# Designing a minibinder against a RES family NAD+ phosphorylase

A tyrosine with an arginine right beside it gives this site its character: a broad aromatic ring next to a positive charge. Around the pair lie several glycines, which leave the surface low and open, and further off are a greasy patch, two histidines and an acidic loop. The target is a RES family NAD+ phosphorylase from Hyphomicrobiales, and the binder is an 81-residue minibinder. Every structure and every change in binding described here is computed, by a model that judges predicted interfaces; nothing was measured.

Target sequence: MKAWRIANRKFNMLEGAGGRYVGGRWHSAGRPIVYLAEHPALAALEVLVHMDMAMADLPEYLLLKVDVPDTVEIRVIDCDPLQSDKTVAAGNRWLASGETALCRVPSAVMPHSYNYLLNPAHPDAATARIEEEMSFAFDARLFRWRA

Starting design: DEEELEDLREEYLRSGLSKEEFIEEMAEKLTDDQLEGPPPFPPDDDDDDDGDGFSLKTMKERIKDELRDMFRIMEEMRRRQ

The predicted pose of the binder on its target:
């Protein structure tokens, strides 16, 4: 299966070590985790909605195409992604369980769309590979109202 | 966690950077690990700002503070030996 991530060109790895220090929608701080999107446009939207800097201050990005073998089992979480207490609790349970390397979760920013959580501590996570790296720049028109 | 602190110390010593330069580079790296996923909206009783309050700048500063604390703990442990 394919999943997508926008990363700083300087740091194009699937380590997820930031999850040890900062929580996310689907996890509390304490464990490594990688967030991937089901589509490159969704990956861009997920980054854009939390961007708080001017376009001139952005790092150089790569769009990463991540391949995960179809033999890797996927846990599905199906809860309201806008209920933060439920999403964090569900993601924490999945991470602590160690059952699967991948978990599919609904996107909070786009209906009928999904993100994938990758647990770097799971043995099957080592089979995930960056298949392609593409230079990526956000379109300048996305920043007209942020000046 | 003592093993984590030793790994951090070894990485710092290999870097050739000053402590502050290393903290800056590591915080930038670790912040990038979180940028491409949904940002955190933890359930928190004292989260009372009007917006999400979560931003790239805030993530980086939190990680820098955590790294500074880890270095403080490491330095204290070495002084006791």
């Amino acid at each position: 299966m394919k999943a997508w991530r926008i990363a700083n060109r300087k740091f194009n790895m699937l380590e997820g070590a930031g999850g040890r220090y900062v929580g996310g929608r689907w996890h509390s701080a304490g464990r490594p985790i990688v967030y991937l999107a089901e589509h490159p446009a969704l990956a861009a939207l997920e980054v854009l909605v939390h961007m708080d800097m001017a376009m001139a201050d952005l790092p150089e990005y790569l769009l990463l195409k991540v391949d995960v073998p179809d033999t890797v089992e996927i846990r599905v979480i199906d809860c309201d992604p806008l209920q933060s207490d439920k999403t964090v609790a569900a993601g924490n349970r999945w991470l602590a369980s160690g059952e699967t390397a991948l978990c599919r979760v609904p996107s909070a920013v786009m209906p009928h769309s999904y993100n994938y959580l990758l647990n770097p501590a799971h043995p099957d996570a080592a089979t995930a590979r960056i298949e392609e790296e593409m230079s990526f720049a956000f379109d300048a028109r996305l920043f007209r109202w942020r000046a | 966690d003592e093993e984590e602190l030793e790994d951090l110390r070894e990485e710092y010593l290999r870097s050739g950077l000053s402590k502050e330069e290393f903290i800056e580079e590591m915080a930038e790296k670790l912040t990038d690990d979180q940028l491409e996923g949904p940002p955190p909206f933890p359930p928190d009783d004292d989260d009372d700002d009007d917006g999400d309050g979560f931003s790239l700048k805030t993530m980086k500063e939190r990680i820098k503070d955590e790294l500074r604390d880890m270095f403080r703990i490491m330095e204290e442990m070495r002084r006791r030996q």

The starting design has no reliably modelled placement on the target, so its contacts cannot be read. Each design below is compared with the template, meaning the best design so far.

## K29F/P43L

Binding to the target under K29F/P43L is predicted to be impaired, and the template stays as it was. K29 sits on helix 2 of the binder and P43 in the loop that follows. The first mutation swaps a positive charge for an aromatic ring, the second a rigid proline for a flexible leucine. Neither the old nor the new residues have a trustworthy modelled position, so the contacts cannot explain the drop.

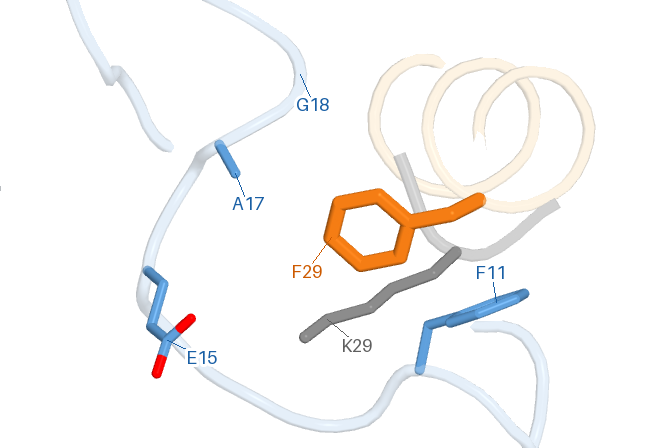
Close-up of K29F, with the old side chain in gray, the new one in orange, and target residues F11, E15, A17 and G18 in blue. Each close-up shows one of several predicted models, with close polar atoms joined by dashes; a bond that most other predictions lack is treated as absent in the text.

## E36M

Per the model, E36M probably boosts affinity for the target, and it becomes the new template. Position 36 is in the loop after helix 2. The glutamate had no dependable contacts to compare, but the methionine now lies against the target's R5, Y35, L36, A37 and A43. Most of that surface is greasy, so an uncharged, flexible side chain probably suits it better than an acidic one.

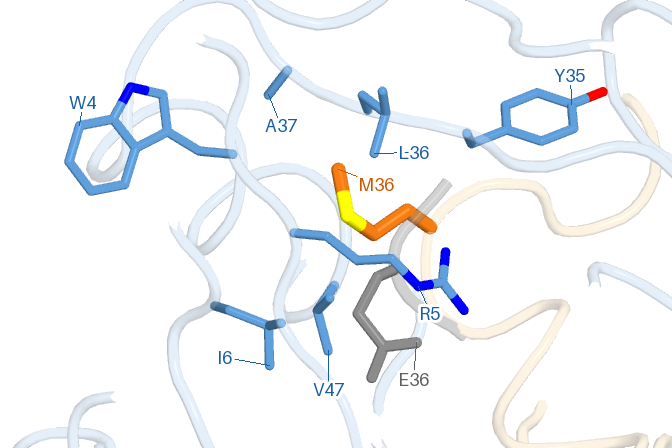
Close-up of E36M, with target residues W4, R5, I6, Y35, L36, A37 and V47.

## M26F/P38A

For M26F/P38A, the model expects binding to rise, and both mutations are carried forward. On helix 2, M26 had no lasting contact, while F26 rests against the target's Y21. In the loop, P38 touched H50 and shared a backbone hydrogen bond with R25. A38 still touches H50 and adds a backbone hydrogen bond to it, while neighboring G37 takes over the bond with R25. Q34 also gains a hydrogen bond to H27. An aromatic partner for Y21 is a likely contributor, but the two mutations cannot be separated.

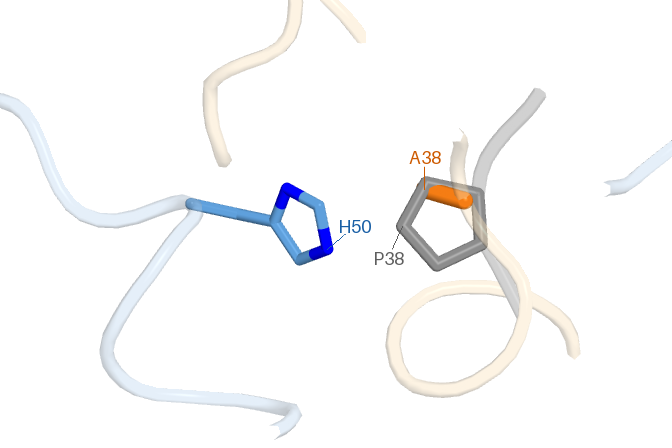
Close-up of P38A, with target residue H50.

## S55T/E66M

Here's the takeaway for S55T/E66M: binding improves, by the model's estimate, and the pair joins the template. T55, in the loop before helix 3, keeps the hydrogen bond and the contact that S55 made with the target's D52. On helix 3, E66 had no stable partner, whereas M66 reaches Y21. Elsewhere, D33 gains a salt bridge with R5, while L30 and L35 each lose a contact. The new greasy contact at Y21 may account for much of the gain, though this design does not isolate it.

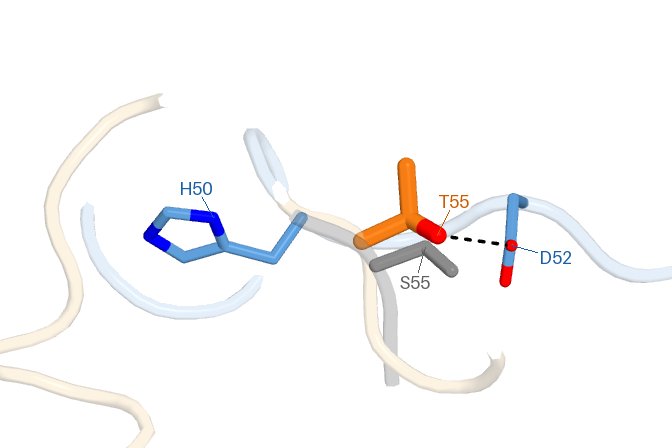
Close-up of S55T, with target residues H50 and D52.

## L8R/F26L/K29R/P39W

Variant L8R/F26L/K29R/P39W behaves in the model as a badly compromised binder, so the template is kept. On helix 1, R8 gains a hydrogen bond to Y21, which L8 only grazed. On helix 2, L26 loses the contact F26 had with Y21, and R29 still touches F11 but drops K29's salt bridge with E15. In the loop, W39 leaves G24 for H50. E4 picks up a salt bridge with R20, but D7 loses its own with R20, and D33 loses one with R5. The lost aromatic contact and charge pairs probably outweigh the gains; which mutation costs most is unknown.

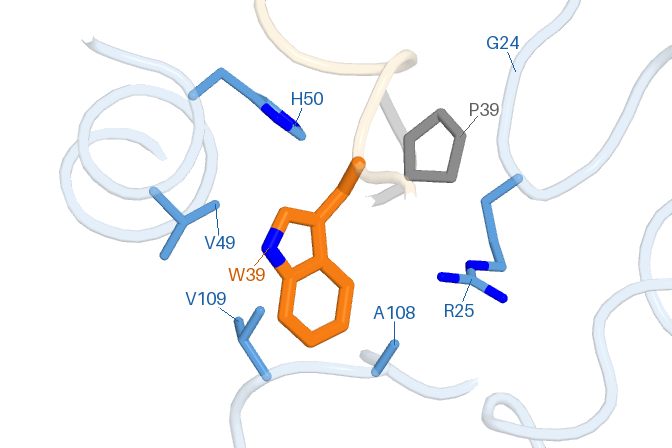
Close-up of P39W, with target residues G24, R25, V49, H50, A108 and V109.

## K57R

Benchmarked against the template, the K57R variant is predicted to rank about equally for binding, and it is not adopted. K57, on helix 3, touches the target's D52 and M53 and makes a backbone hydrogen bond to D52. R57 keeps all of this and adds a side-chain hydrogen bond to the backbone of D52. Both residues are positively charged beside an acidic one, which probably explains why so little changes.

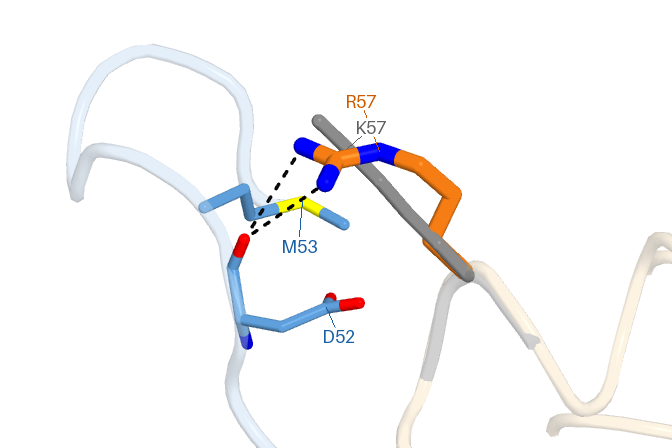
Close-up of K57R, with target residues D52 and M53.

## A38L

Binding to the target under A38L is predicted to be impaired, and A38 stays in the template. The leucine keeps both the contact with H50 and the backbone hydrogen bond to it, and nearby L35 even gains a contact with V47. The listed contacts therefore do not explain the loss. One possibility is that the bulkier side chain fits less comfortably here.

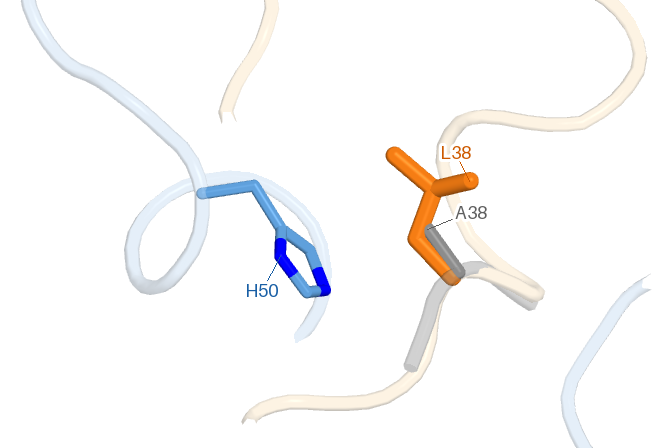
Close-up of A38L, with target residue H50.

## G37W/L56R

Per the model, G37W/L56R probably lowers affinity for the target by a wide margin, and the template is unchanged. In the loop, W37 keeps G37's backbone hydrogen bond with R25 and spreads over G18, G19, V22, G23, G24, H27 and Y35. On helix 3, L56 lay against M51 and M53 and shared a backbone hydrogen bond with H50; R56 holds none of this. Q34 also loses its hydrogen bond to H27. A charged side chain is a poor match for two methionines, which may be part of the cost, but the tryptophan's share is unresolved.

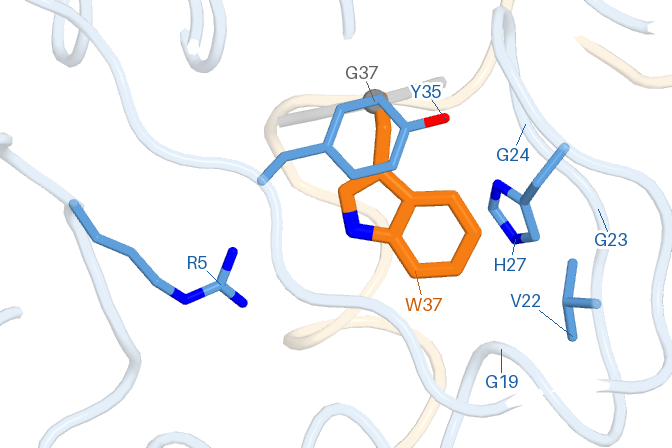
Close-up of G37W, with target residues R5, G19, V22, G23, G24, H27 and Y35.

## E4Q

For E4Q, the model expects binding to hold at about the same level, and E4 remains in the template. E4, on helix 1, makes only glancing contact with R20, Y21 and G30. Q4 forms a side-chain hydrogen bond to the backbone of R20, and L35 gains a backbone hydrogen bond to H50. The glutamine also gives up a negative charge near R20, which may offset what it gains.

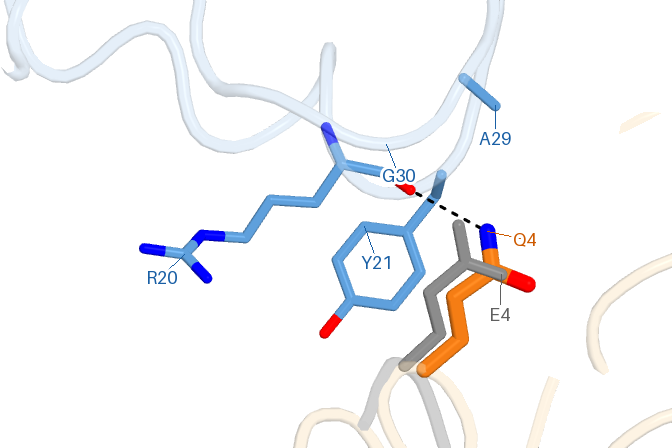
Close-up of E4Q, with target residues R20, Y21, A29 and G30.

## M36P

Here's the takeaway for M36P: binding deteriorates in the prediction, and M36 is retained. The methionine is in close contact with the target's R5, Y35, L36, A43 and V47. The proline only skims R5, Y35, E46 and V47. K29's salt bridge with E15 goes too, as do contacts from P39 to G24 and from L56 to M51. Proline is shorter and stiffer than methionine, so it probably cannot cover the same greasy surface.

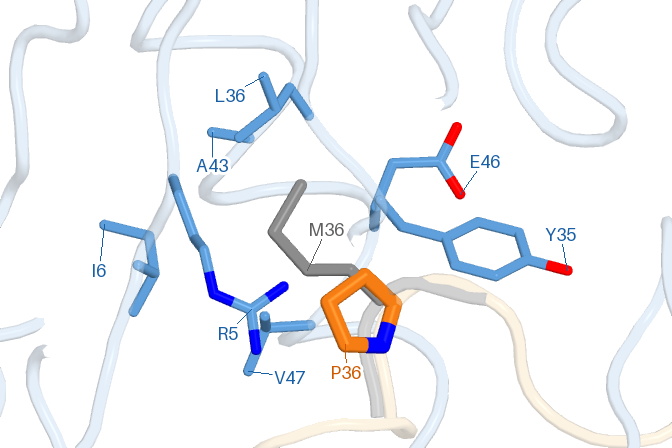
Close-up of M36P, with target residues R5, I6, Y35, L36, A43, E46 and V47.

## E28Q/K57E

Variant E28Q/K57E is modelled as a compromised binder, and the template stands. On helix 2, E28 has a salt bridge with the target's K10 and lies against F11; Q28 loses the salt bridge and merely grazes N8 and F11. On helix 3, E57 keeps none of K57's contacts with D52 and M53. The salt bridges from E25 to K10 and from K29 to E15 disappear as well. Lost charge pairing at K10 and a negative charge placed near D52 both plausibly hurt, in unknown proportion.

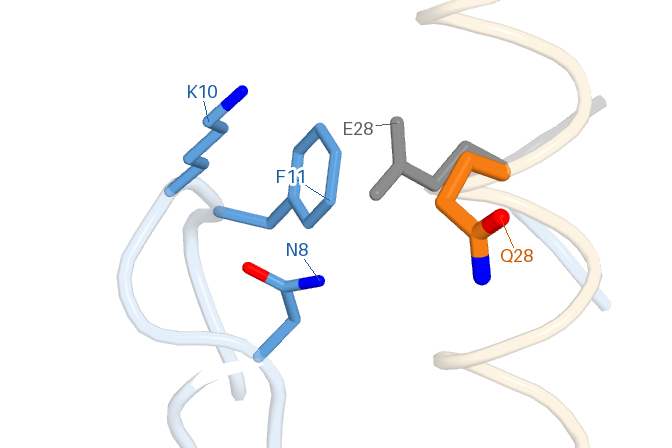
Close-up of E28Q, with target residues N8, K10 and F11.

## E4I

Benchmarked against the template, the E4I variant is predicted to rank higher for binding, and it becomes the new template. Where E4 made only glancing contact, I4 sits firmly against R20 and Y21. L35 also gains a contact with V47. A greasy side chain probably suits the tyrosine's ring better than either the charged glutamate or the polar glutamine.

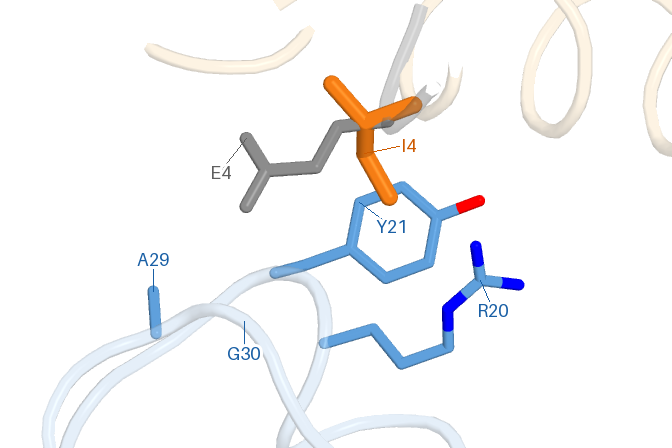
Close-up of E4I, with target residues R20, Y21, A29 and G30.

## E11K/L30I/D46E/K57R

Binding to the target under E11K/L30I/D46E/K57R is predicted to be improved, and all four mutations enter the template. On helix 1, K11 brings a positive charge close to R20, which is unlikely to help. On helix 2, I30 keeps L30's contact with Y21 and adds G18 and V22. E46, in the loop, has no stable contact, just like D46. R57 forms a salt bridge with D52 but loses the contact with M53. Q34 gains side-chain hydrogen bonds to the backbone of G19 and V22, and D7 gains one to Y21. The broader contact of I30 may matter, but the gain belongs to the group.

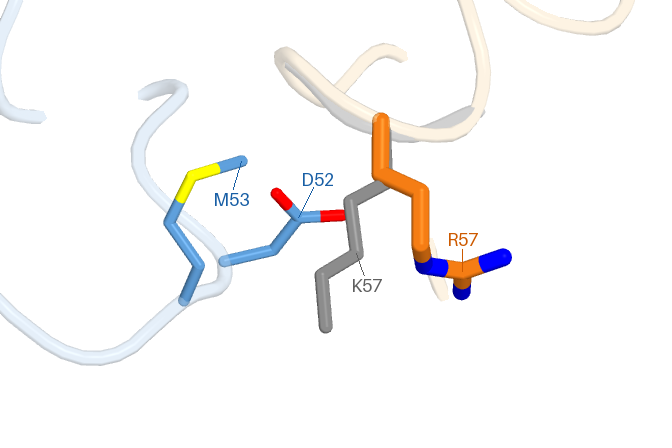
Close-up of K57R, with target residues D52 and M53.

## D32N/L35M

Per the model, D32N/L35M probably does not alter affinity for the target to any real degree, so the template is kept. Both positions are on helix 2. N32 keeps the backbone hydrogen bond to R5 and the side-chain bond to the backbone of N8, and adds one to the backbone of F11. M35 gives up L35's contact with H50 and backbone hydrogen bond to it, keeps V47, and gains I6, A7 and Y61. Methionine is greasy like leucine, so the exchange probably comes out roughly even.

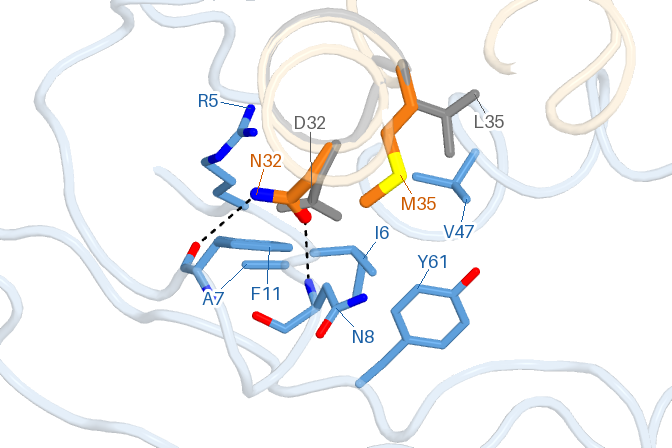
Close-up of D32N and L35M, with target residues R5, I6, A7, N8, F11, V47 and Y61.

## K29F/L35M

For K29F/L35M, the model expects binding to hold roughly steady, and the template does not change. F29 stays against F11 and gains A17, but loses K29's salt bridge with E15. M35 again trades H50 for I6, A7 and Y61. D33 gains a salt bridge with R5, while Q34 loses its side-chain hydrogen bonds to the backbone of G19 and V22. Greasy contact gained at F29 may make up for the lost charge pair.

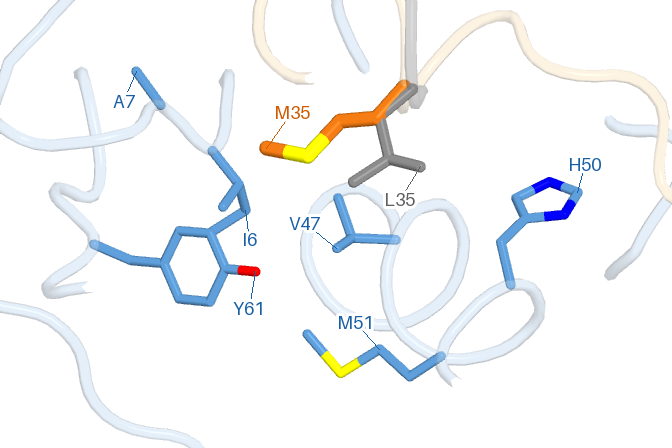
Close-up of L35M, with target residues I6, A7, V47, H50, M51 and Y61.

## K29F/L56F

Here's the takeaway for K29F/L56F: predicted binding holds about steady, and the template is retained. F29 makes the same trade, E15 for A17. F56 keeps everything L56 had, namely M51, M53 and the backbone hydrogen bond with H50. D33 gains a salt bridge with R5, while D32 loses its backbone hydrogen bond to R5. Phenylalanine is greasy like leucine, which probably explains why position 56 accepts it.

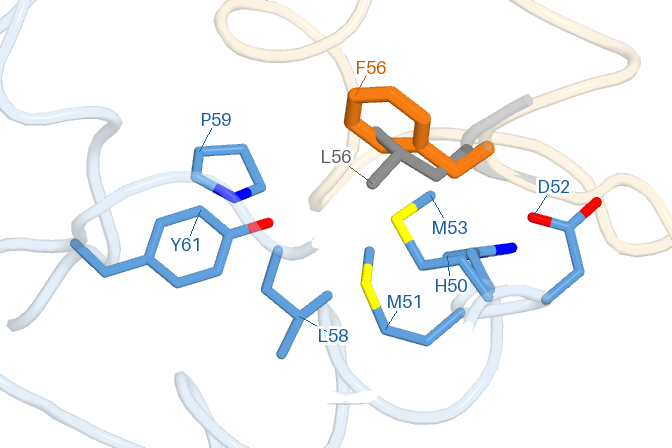
Close-up of L56F, with target residues H50, M51, D52, M53, L58, P59 and Y61.

## The best design

The best design is the one that took in E11K/L30I/D46E/K57R, on top of E36M, M26F/P38A, S55T/E66M and E4I. It is predicted to bind far better than the starting design, and its modelled interface is a confident one.

Final design: DEEILEDLREKYLRSGLSKEEFIEEFAEKITDDQLMGAPPFPPDDEDDDDGDGFTLRTMKERIKDMLRDMFRIMEEMRRRQ

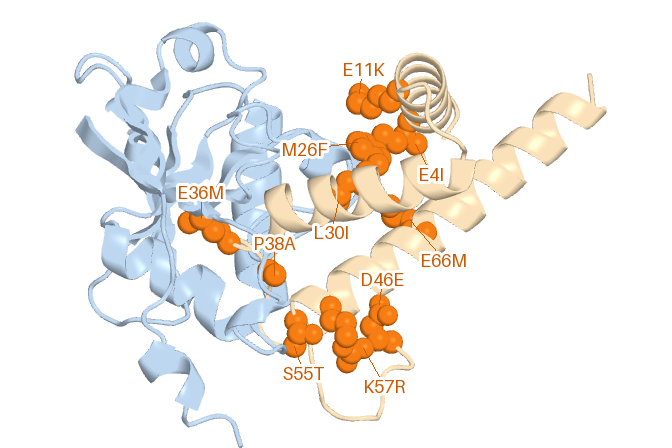
The whole final complex, with the target in pale blue, the binder in pale orange, and side chains that differ from the start as orange spheres.

## What this target wants from a binder

The predictions favor greasy side chains around the target's Y21. Position 4 gives the clearest case: isoleucine beats glutamate, while glutamine only matches it. F26, I30 and M66 also touch Y21, but each arrived alongside other mutations, so their separate worth is less certain.

Position 36 wants a long, flexible, greasy side chain against Y35, L36, A43 and V47; methionine is favored over both glutamate and proline. Position 38 favors alanine over leucine. Position 56 accepts leucine or phenylalanine beside M51 and M53, while arginine appeared only in a much weaker pair. Position 35 seems to accept leucine or methionine.

Charge matters at the edges. Position 57 favors a positive residue near D52, with lysine and arginine about equal when tested alone. Glutamate at 28 pairs with K10, and losing it coincided with weaker predicted binding, though K57E came with it. The salt bridge from K29 to E15 looks dispensable, since phenylalanine held steady there in two pairings on the final template.

The things to avoid, as far as the predictions go, are proline at 36, bulk at 38, and probably a negative charge facing D52 or a positive one facing the methionines. Tryptophan at 37 remains doubtful: it made many contacts, yet the design carrying it fared far worse.